Reshaping a nanobody against a sugar diacid recognition domain

The starting design was a 122-residue nanobody, resting its CDR2 loop against a helical face of a sugar diacid recognition domain-containing protein from Pseudomonadota, with CDR3 along the neighboring loops.

Target sequence: MLTLDRTLAQSIVDRAMTIIDGNVNVMDHSGVIIASGEPARIGQLHEGALLVLSRQGRVEIDAALAQQLDAVRPGVNLPLIAEGRIVGCVGLTGDPQRIGQQPELVRMAAEVMLEQAGLLRLLARDAR

Starting nanobody: QVQLQESGGGLVQAGGSLRLSCAASGNTSGIKASGWYRQAPGKERELVAGIFSSGYPFYADSVKGRFTISRDNAKNTVYLQMNSLKPEDTAVYYCAVYKRVSPYTPVVPEYWGQGTQVTVSS

Modelled complex:
Amino acid sequence: MLTLDRTLAQSIVDRAMTIIDGNVNVMDHSGVIIASGEPARIGQLHEGALLVLSRQGRVEIDAALAQQLDAVRPGVNLPLIAEGRIVGCVGLTGDPQRIGQQPELVRMAAEVMLEQAGLLRLLARDAR
Amino acid sequence: QVQLQESGGGLVQAGGSLRLSCAASGNTSGIKASGWYRQAPGKERELVAGIFSSGYPFYADSVKGRFTISRDNAKNTVYLQMNSLKPEDTAVYYCAVYKRVSPYTPVVPEYWGQGTQVTVSS
């Protein structure tokens, strides 16, 4: 079973931030930040992630919504899907009207990294 | 530790209503969000509705417009009003909270109640 561990999550964040100018957070299936470009955020609940998990889809947080949430900046949050199920969320900070397709590209890259980790796990089991 | 006690489940006809309650006791400081999950037989547990400490509510699309979450802070109790119930809503409903134990630890998202059965007949 493929899971989103802290090491993989931080690799996703680090790689995404080489391409984009905003902060990236990765949250586990409970909405808790497990990796971030801002280490102080790790361990906090991301309220936008709970919105993603409840509607099972993209959530845009504009300035008005950010004011109604605790410690959340404007941005876009997306589910991370592996093996047909949501294993976590990825979030990008920035004005949702201006960051274009960056959130979807980051999600795609993260899902490729998840798939790669899963294949390596299967190969390790078969190599014995 | 936080203890959660659900109540209000039962058998109801389709189109009917139920109100679930989740009373929290123990060390309830630091709760960041409270919510309801459900699990139908043979299915994974899914998030149904929640309410952040600010009072902002959120809902799964499948229940939006039919379910309303609310909170009574004086009683440390969260309510889920379920209207226009459908047979598809049949499940065990669990209350859960997200809590920070101290300012230096991660939020702990997995304080759970025992569950209350909701059964909606055709």

Numbering runs sequentially along each chain, without an antibody scheme. The binder's Phe52, Tyr56 and Phe58 covered a greasy patch formed by the target's Leu50, Leu51, Leu65 and Leu69. Tyr98 and Val107 of CDR3 made hydrogen bonds to the target backbone at Ser30 and Gly43, respectively. Every structure and effect described here was computed, and none was measured.

The first candidate, p.Glu110Thr in CDR3, was expected to hurt. The glutamate had no steady partner, yet with threonine the complex could not be modelled confidently. The contacts offered no explanation.

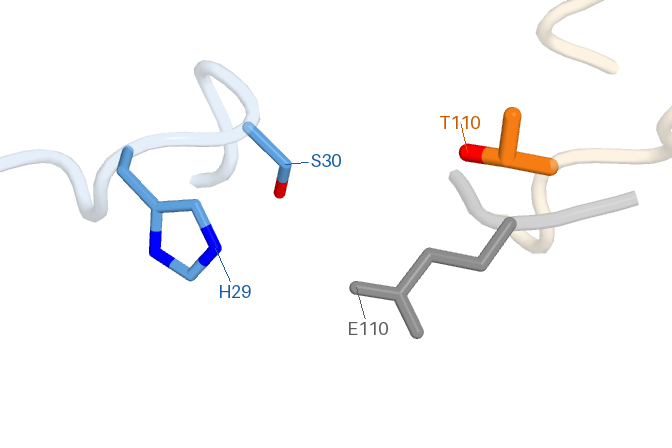
p.Glu110Thr near target His29 and Ser30, with the old side chain gray, the new one orange and target residues blue. Throughout, dashed lines are the polar contacts of just the one model drawn; the description keeps to bonds found in a majority of the models.

Combining p.Phe52Leu, p.Tyr56Ile, p.Arg100Asn and p.Pro106Leu greatly reduced predicted binding. Phe52 and Tyr56 had covered much of the target's leucine patch, while Arg100 and Pro106 lay by its Gly43. No reliable pose emerged. Losing both rings was a plausible cause, but no single replacement could be blamed.

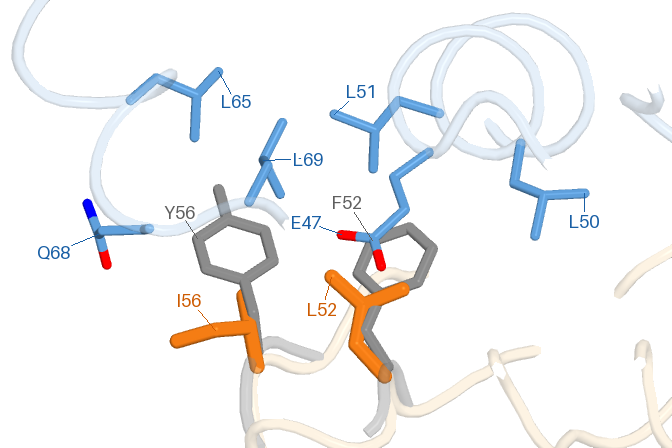
p.Phe52Leu and p.Tyr56Ile laid onto the earlier design's pose, by target Leu50, Leu51, Leu65 and Leu69.

On its own, p.Phe52Val was strongly disfavored by the calculation. The ring had nestled among the target's Glu47, Leu50, Leu51 and Leu69. Valine, though hydrophobic, was probably too short to fill that space, and the placement became uncertain.

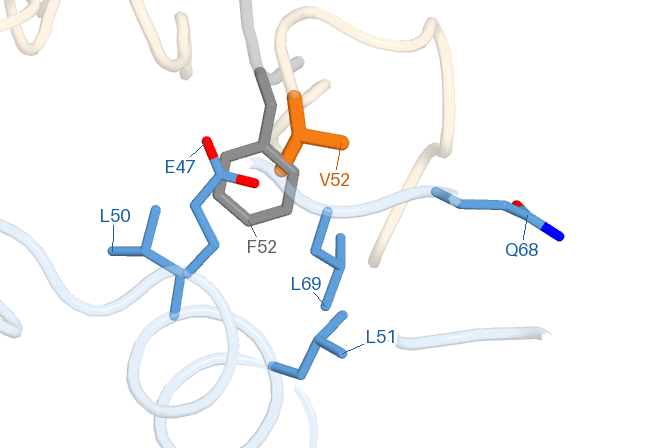
p.Phe52Val among target Glu47, Leu50, Leu51 and Leu69.

Next, p.Tyr98Glu was predicted to diminish binding sharply. Besides its hydrogen bond, the tyrosine had leaned on the target's Ser30, Leu45 and Leu50. The variant found no convincing pose, perhaps because burying a charge beside leucines is costly.

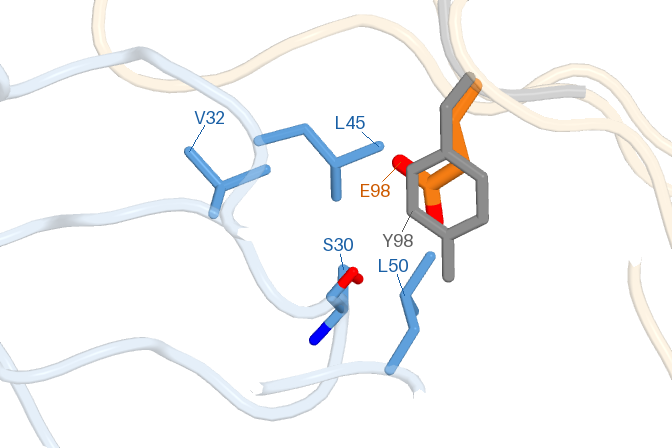
p.Tyr98Glu beside target Ser30, Val32, Leu45 and Leu50.

With p.Val107Lys, predicted binding was greatly improved. Valine had touched the target's Leu45 and bonded backbone to backbone with Gly43. Lysine only grazed Gly43, and the binder's Val108 took over both jobs. Pro106 and Pro109 lost their contacts, while framework Leu47 reached the target's Leu50. The benefit thus seemed to come from a resettled loop. This became the best design so far.

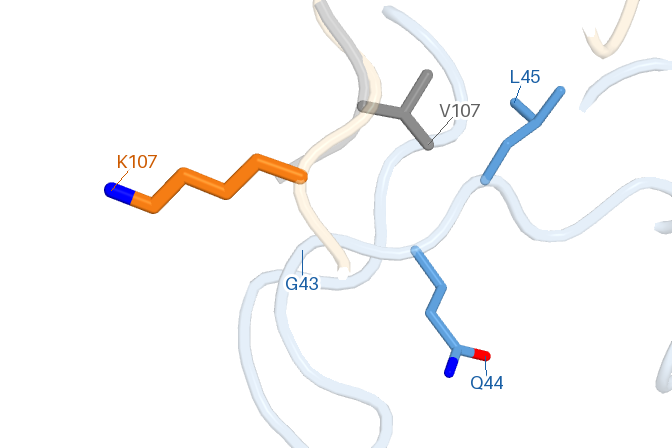
p.Val107Lys next to target Gly43, Gln44 and Leu45.

Together, p.Phe52Asn, p.Ser54Val, p.Tyr56Phe and p.Pro106Ala were expected to hurt badly. The two aromatics had rested on the target's leucines, Ser54 had brushed its Gln68 and Pro106 had met its Gln44. No dependable pose remained. Polar asparagine at position 52 was a suspect, though this candidate did not isolate it.

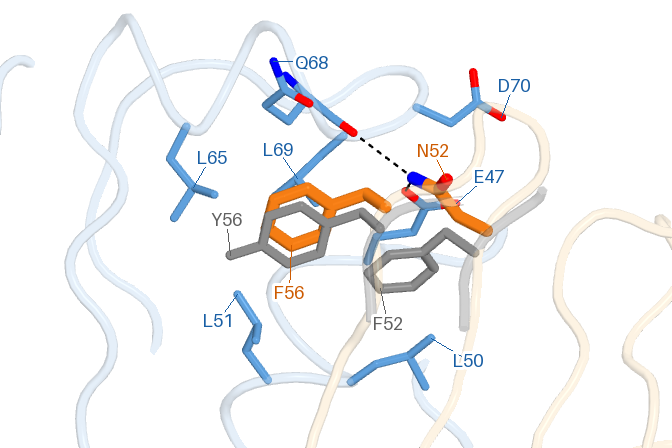
p.Phe52Asn and p.Tyr56Phe facing target Leu50, Leu51, Leu65 and Leu69.

The replacement p.Glu110Gln was predicted to boost binding. In the lysine-bearing design, Glu110 had formed a hydrogen bond with the target's Ser30, whereas glutamine simply lay against it. Shedding the charge while keeping a reach that threonine lacked may have suited this spot. The glutamine was carried forward.

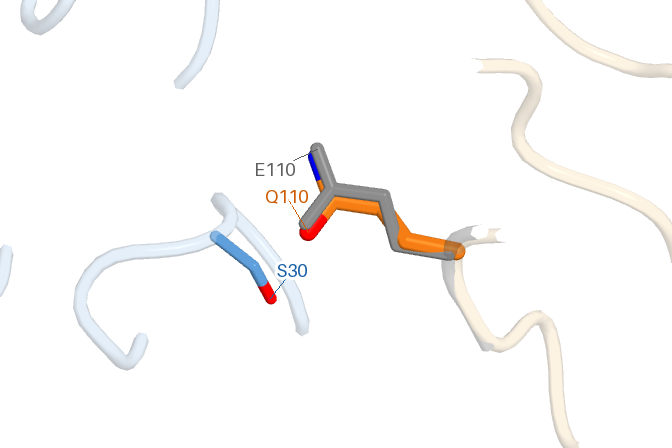
p.Glu110Gln beside target Ser30.

Predicted binding was essentially unchanged by p.Val101Lys. Valine had no lasting contact, while lysine reached the target's Gly43 and Gln44. The binder's Lys32 gained a salt bridge to target Glu47, but its Glu46 lost a hydrogen bond to target Gln56, and Gln110 left Ser30. Gains and losses may have cancelled, and the candidate was set aside.

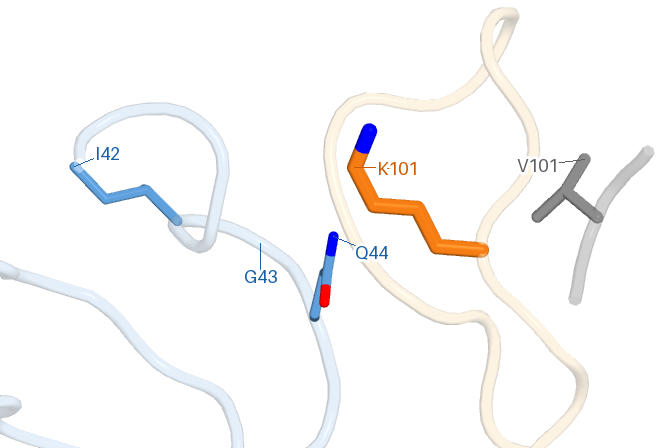
p.Val101Lys by target Ile42, Gly43 and Gln44, with the old binder laid onto the new pose.

In CDR2, p.Tyr56Arg made little difference to the prediction. Tyrosine's contacts with the target's Leu65, Gln68 and Leu69 gave way to a hydrogen bond with Gln68. That polar link apparently compensated for the ring, but tyrosine stayed.

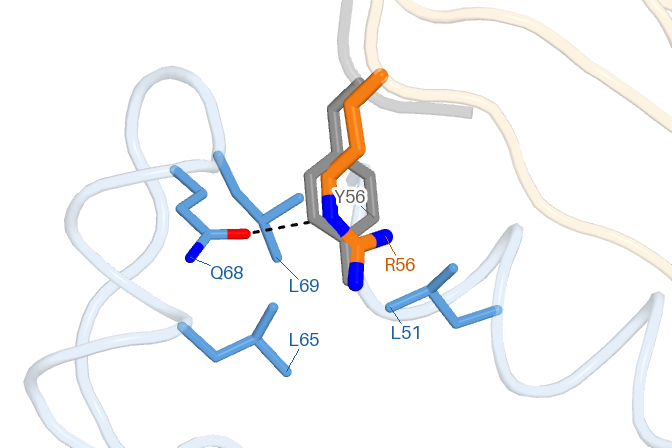
p.Tyr56Arg near target Leu51, Leu65, Gln68 and Leu69.

The calculation heavily disfavored p.Phe58Val. Phenylalanine had spanned the target's Leu50, Leu51 and Ser54, and with valine the nanobody had no trustworthy placement. A small branched side chain probably covered too little of this helix.

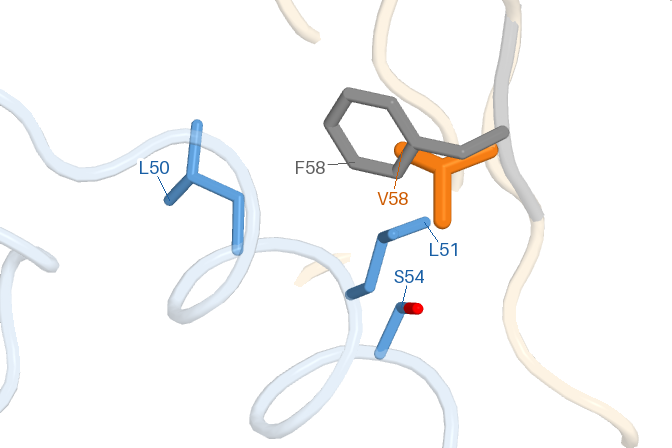
p.Phe58Val against target Leu50, Leu51 and Ser54.

Predicted binding fell steeply with p.Lys107Pro. Lysine had sat near the target's Arg6, a pairing of like charges, but removing it left the pose unresolved. Unlike valine and lysine, proline restricts the backbone and lacks an amide hydrogen, so it may have distorted the stretch that paired with Gly43.

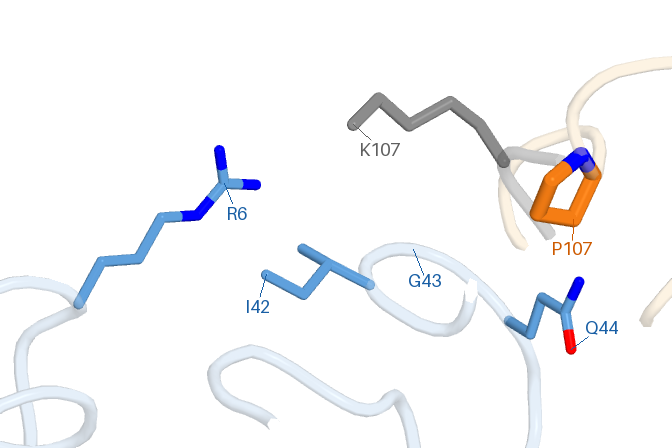
p.Lys107Pro with target Arg6, Ile42, Gly43 and Gln44.

In CDR1, p.Lys32His was expected to hurt. Lysine had formed a salt bridge with the target's Asp70, which the shorter, mostly neutral histidine merely touched. Losing that charge pair was a likely cause, although the binder's Tyr56, Tyr98 and Val108 also shed contacts.

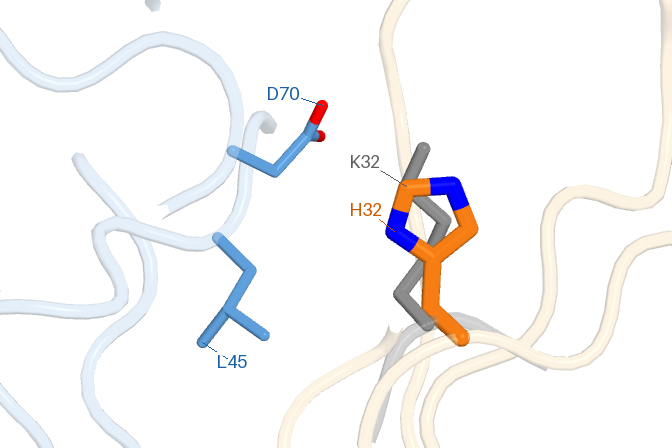
p.Lys32His near target Leu45 and Asp70.

A candidate joining p.Pro57Thr, p.Tyr98Ile, p.Arg100Lys and p.Val101Lys was expected to help. Isoleucine kept tyrosine's contact with the target's Leu45 but gave up Ser30 and Leu50, and the binder's Gln110 now hydrogen-bonded to Ser30. Lys101 reached target Gln44, while positions 57 and 100 had no steady partners before or after. Credit could not be divided, and Lys101 alone had been neutral. Still, isoleucine's tolerance suggested that hydrophobic character mattered more at position 98 than the ring. All four entered the best design so far.

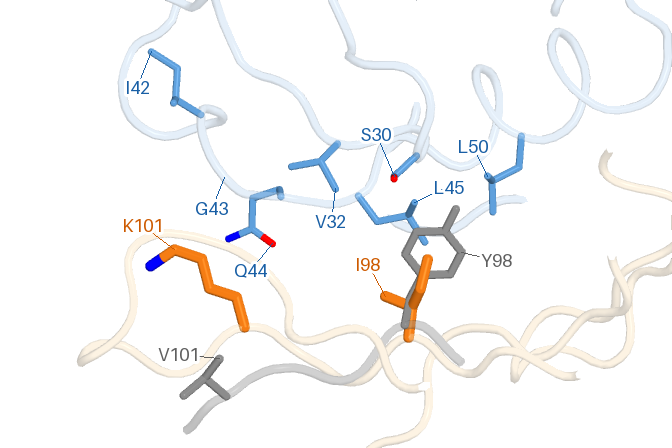
p.Tyr98Ile and p.Val101Lys by target Ser30, Gly43, Gln44, Leu45 and Leu50.

Tried alone, p.Phe52Asn reduced predicted binding drastically. Phenylalanine had still been seated among the target's Glu47, Leu50, Leu51 and Leu69, and without it no pose was credible. A small polar amide presumably could not substitute for that broad nonpolar surface.

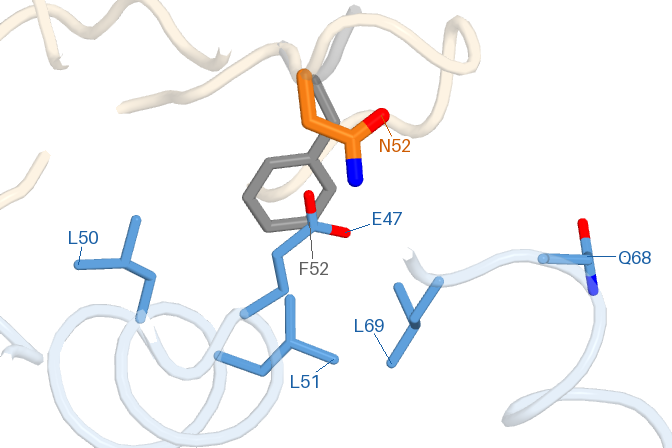
p.Phe52Asn laid onto the earlier design's pose, among target Glu47, Leu50, Leu51 and Leu69.

The CDR1 replacement p.Ser29Phe left predicted binding about where it was. Neither side chain held a contact with the target, so the ring apparently had nothing to cover. Serine was retained.

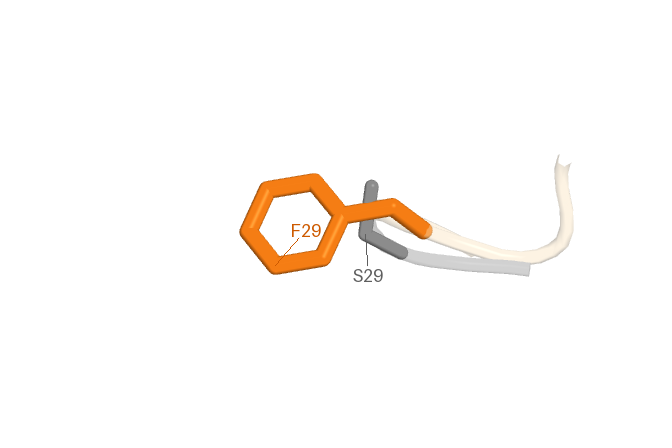
p.Ser29Phe, with no target residue close enough to be drawn.

The calculation strongly disfavored p.Phe52Thr. The nanobody moved to a different pose, where threonine hydrogen-bonded to the target's Gln116 and touched Leu119 and Leu120, leaving all of phenylalanine's partners behind. This again suggested that the ring anchored the original site.

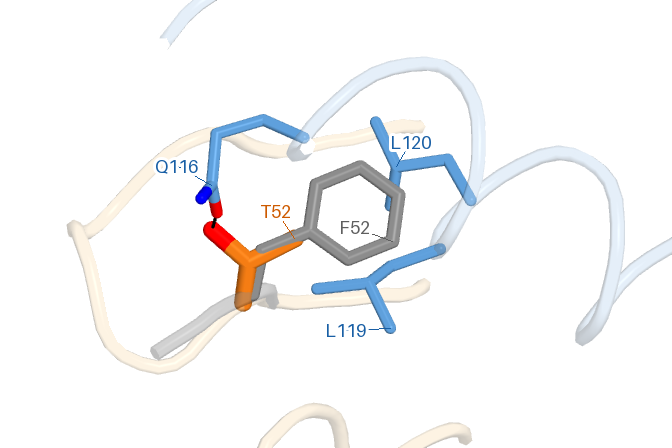
p.Phe52Thr by target Gln116, Leu119 and Leu120, with the old binder laid onto the new pose.

The best design overall carried p.Pro57Thr, p.Tyr98Ile, p.Arg100Lys, p.Val101Lys, p.Val107Lys and p.Glu110Gln. Its interface was modelled confidently, and its predicted binding was far better than the starting design's.

Final nanobody: QVQLQESGGGLVQAGGSLRLSCAASGNTSGIKASGWYRQAPGKERELVAGIFSSGYTFYADSVKGRFTISRDNAKNTVYLQMNSLKPEDTAVYYCAVIKKKSPYTPKVPQYWGQGTQVTVSS

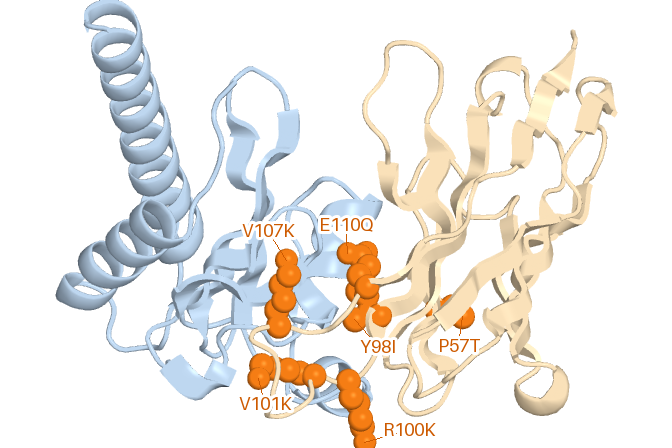
The final complex, with the target pale blue, the binder pale orange and side chains that differ from the start as orange spheres.

Against this target, the predictions favored large aromatic side chains at binder positions 52 and 58, covering the target's Leu50 and Leu51 with support from framework Leu47. Position 56 accepted tyrosine or arginine. CDR3 did best with a hydrophobic residue at 98 against target Leu45, lysine at 107, Val108 pairing with the backbone of target Gly43, and glutamine at 110 beside target Ser30. Lysine at 32 suited the target's Asp70, while the binder's Glu46 and Asp61 added polar links to target Gln56 and Arg55. The predictions argued against small or polar residues at 52, valine at 58, glutamate at 98, proline at 107, threonine at 110 and histidine at 32.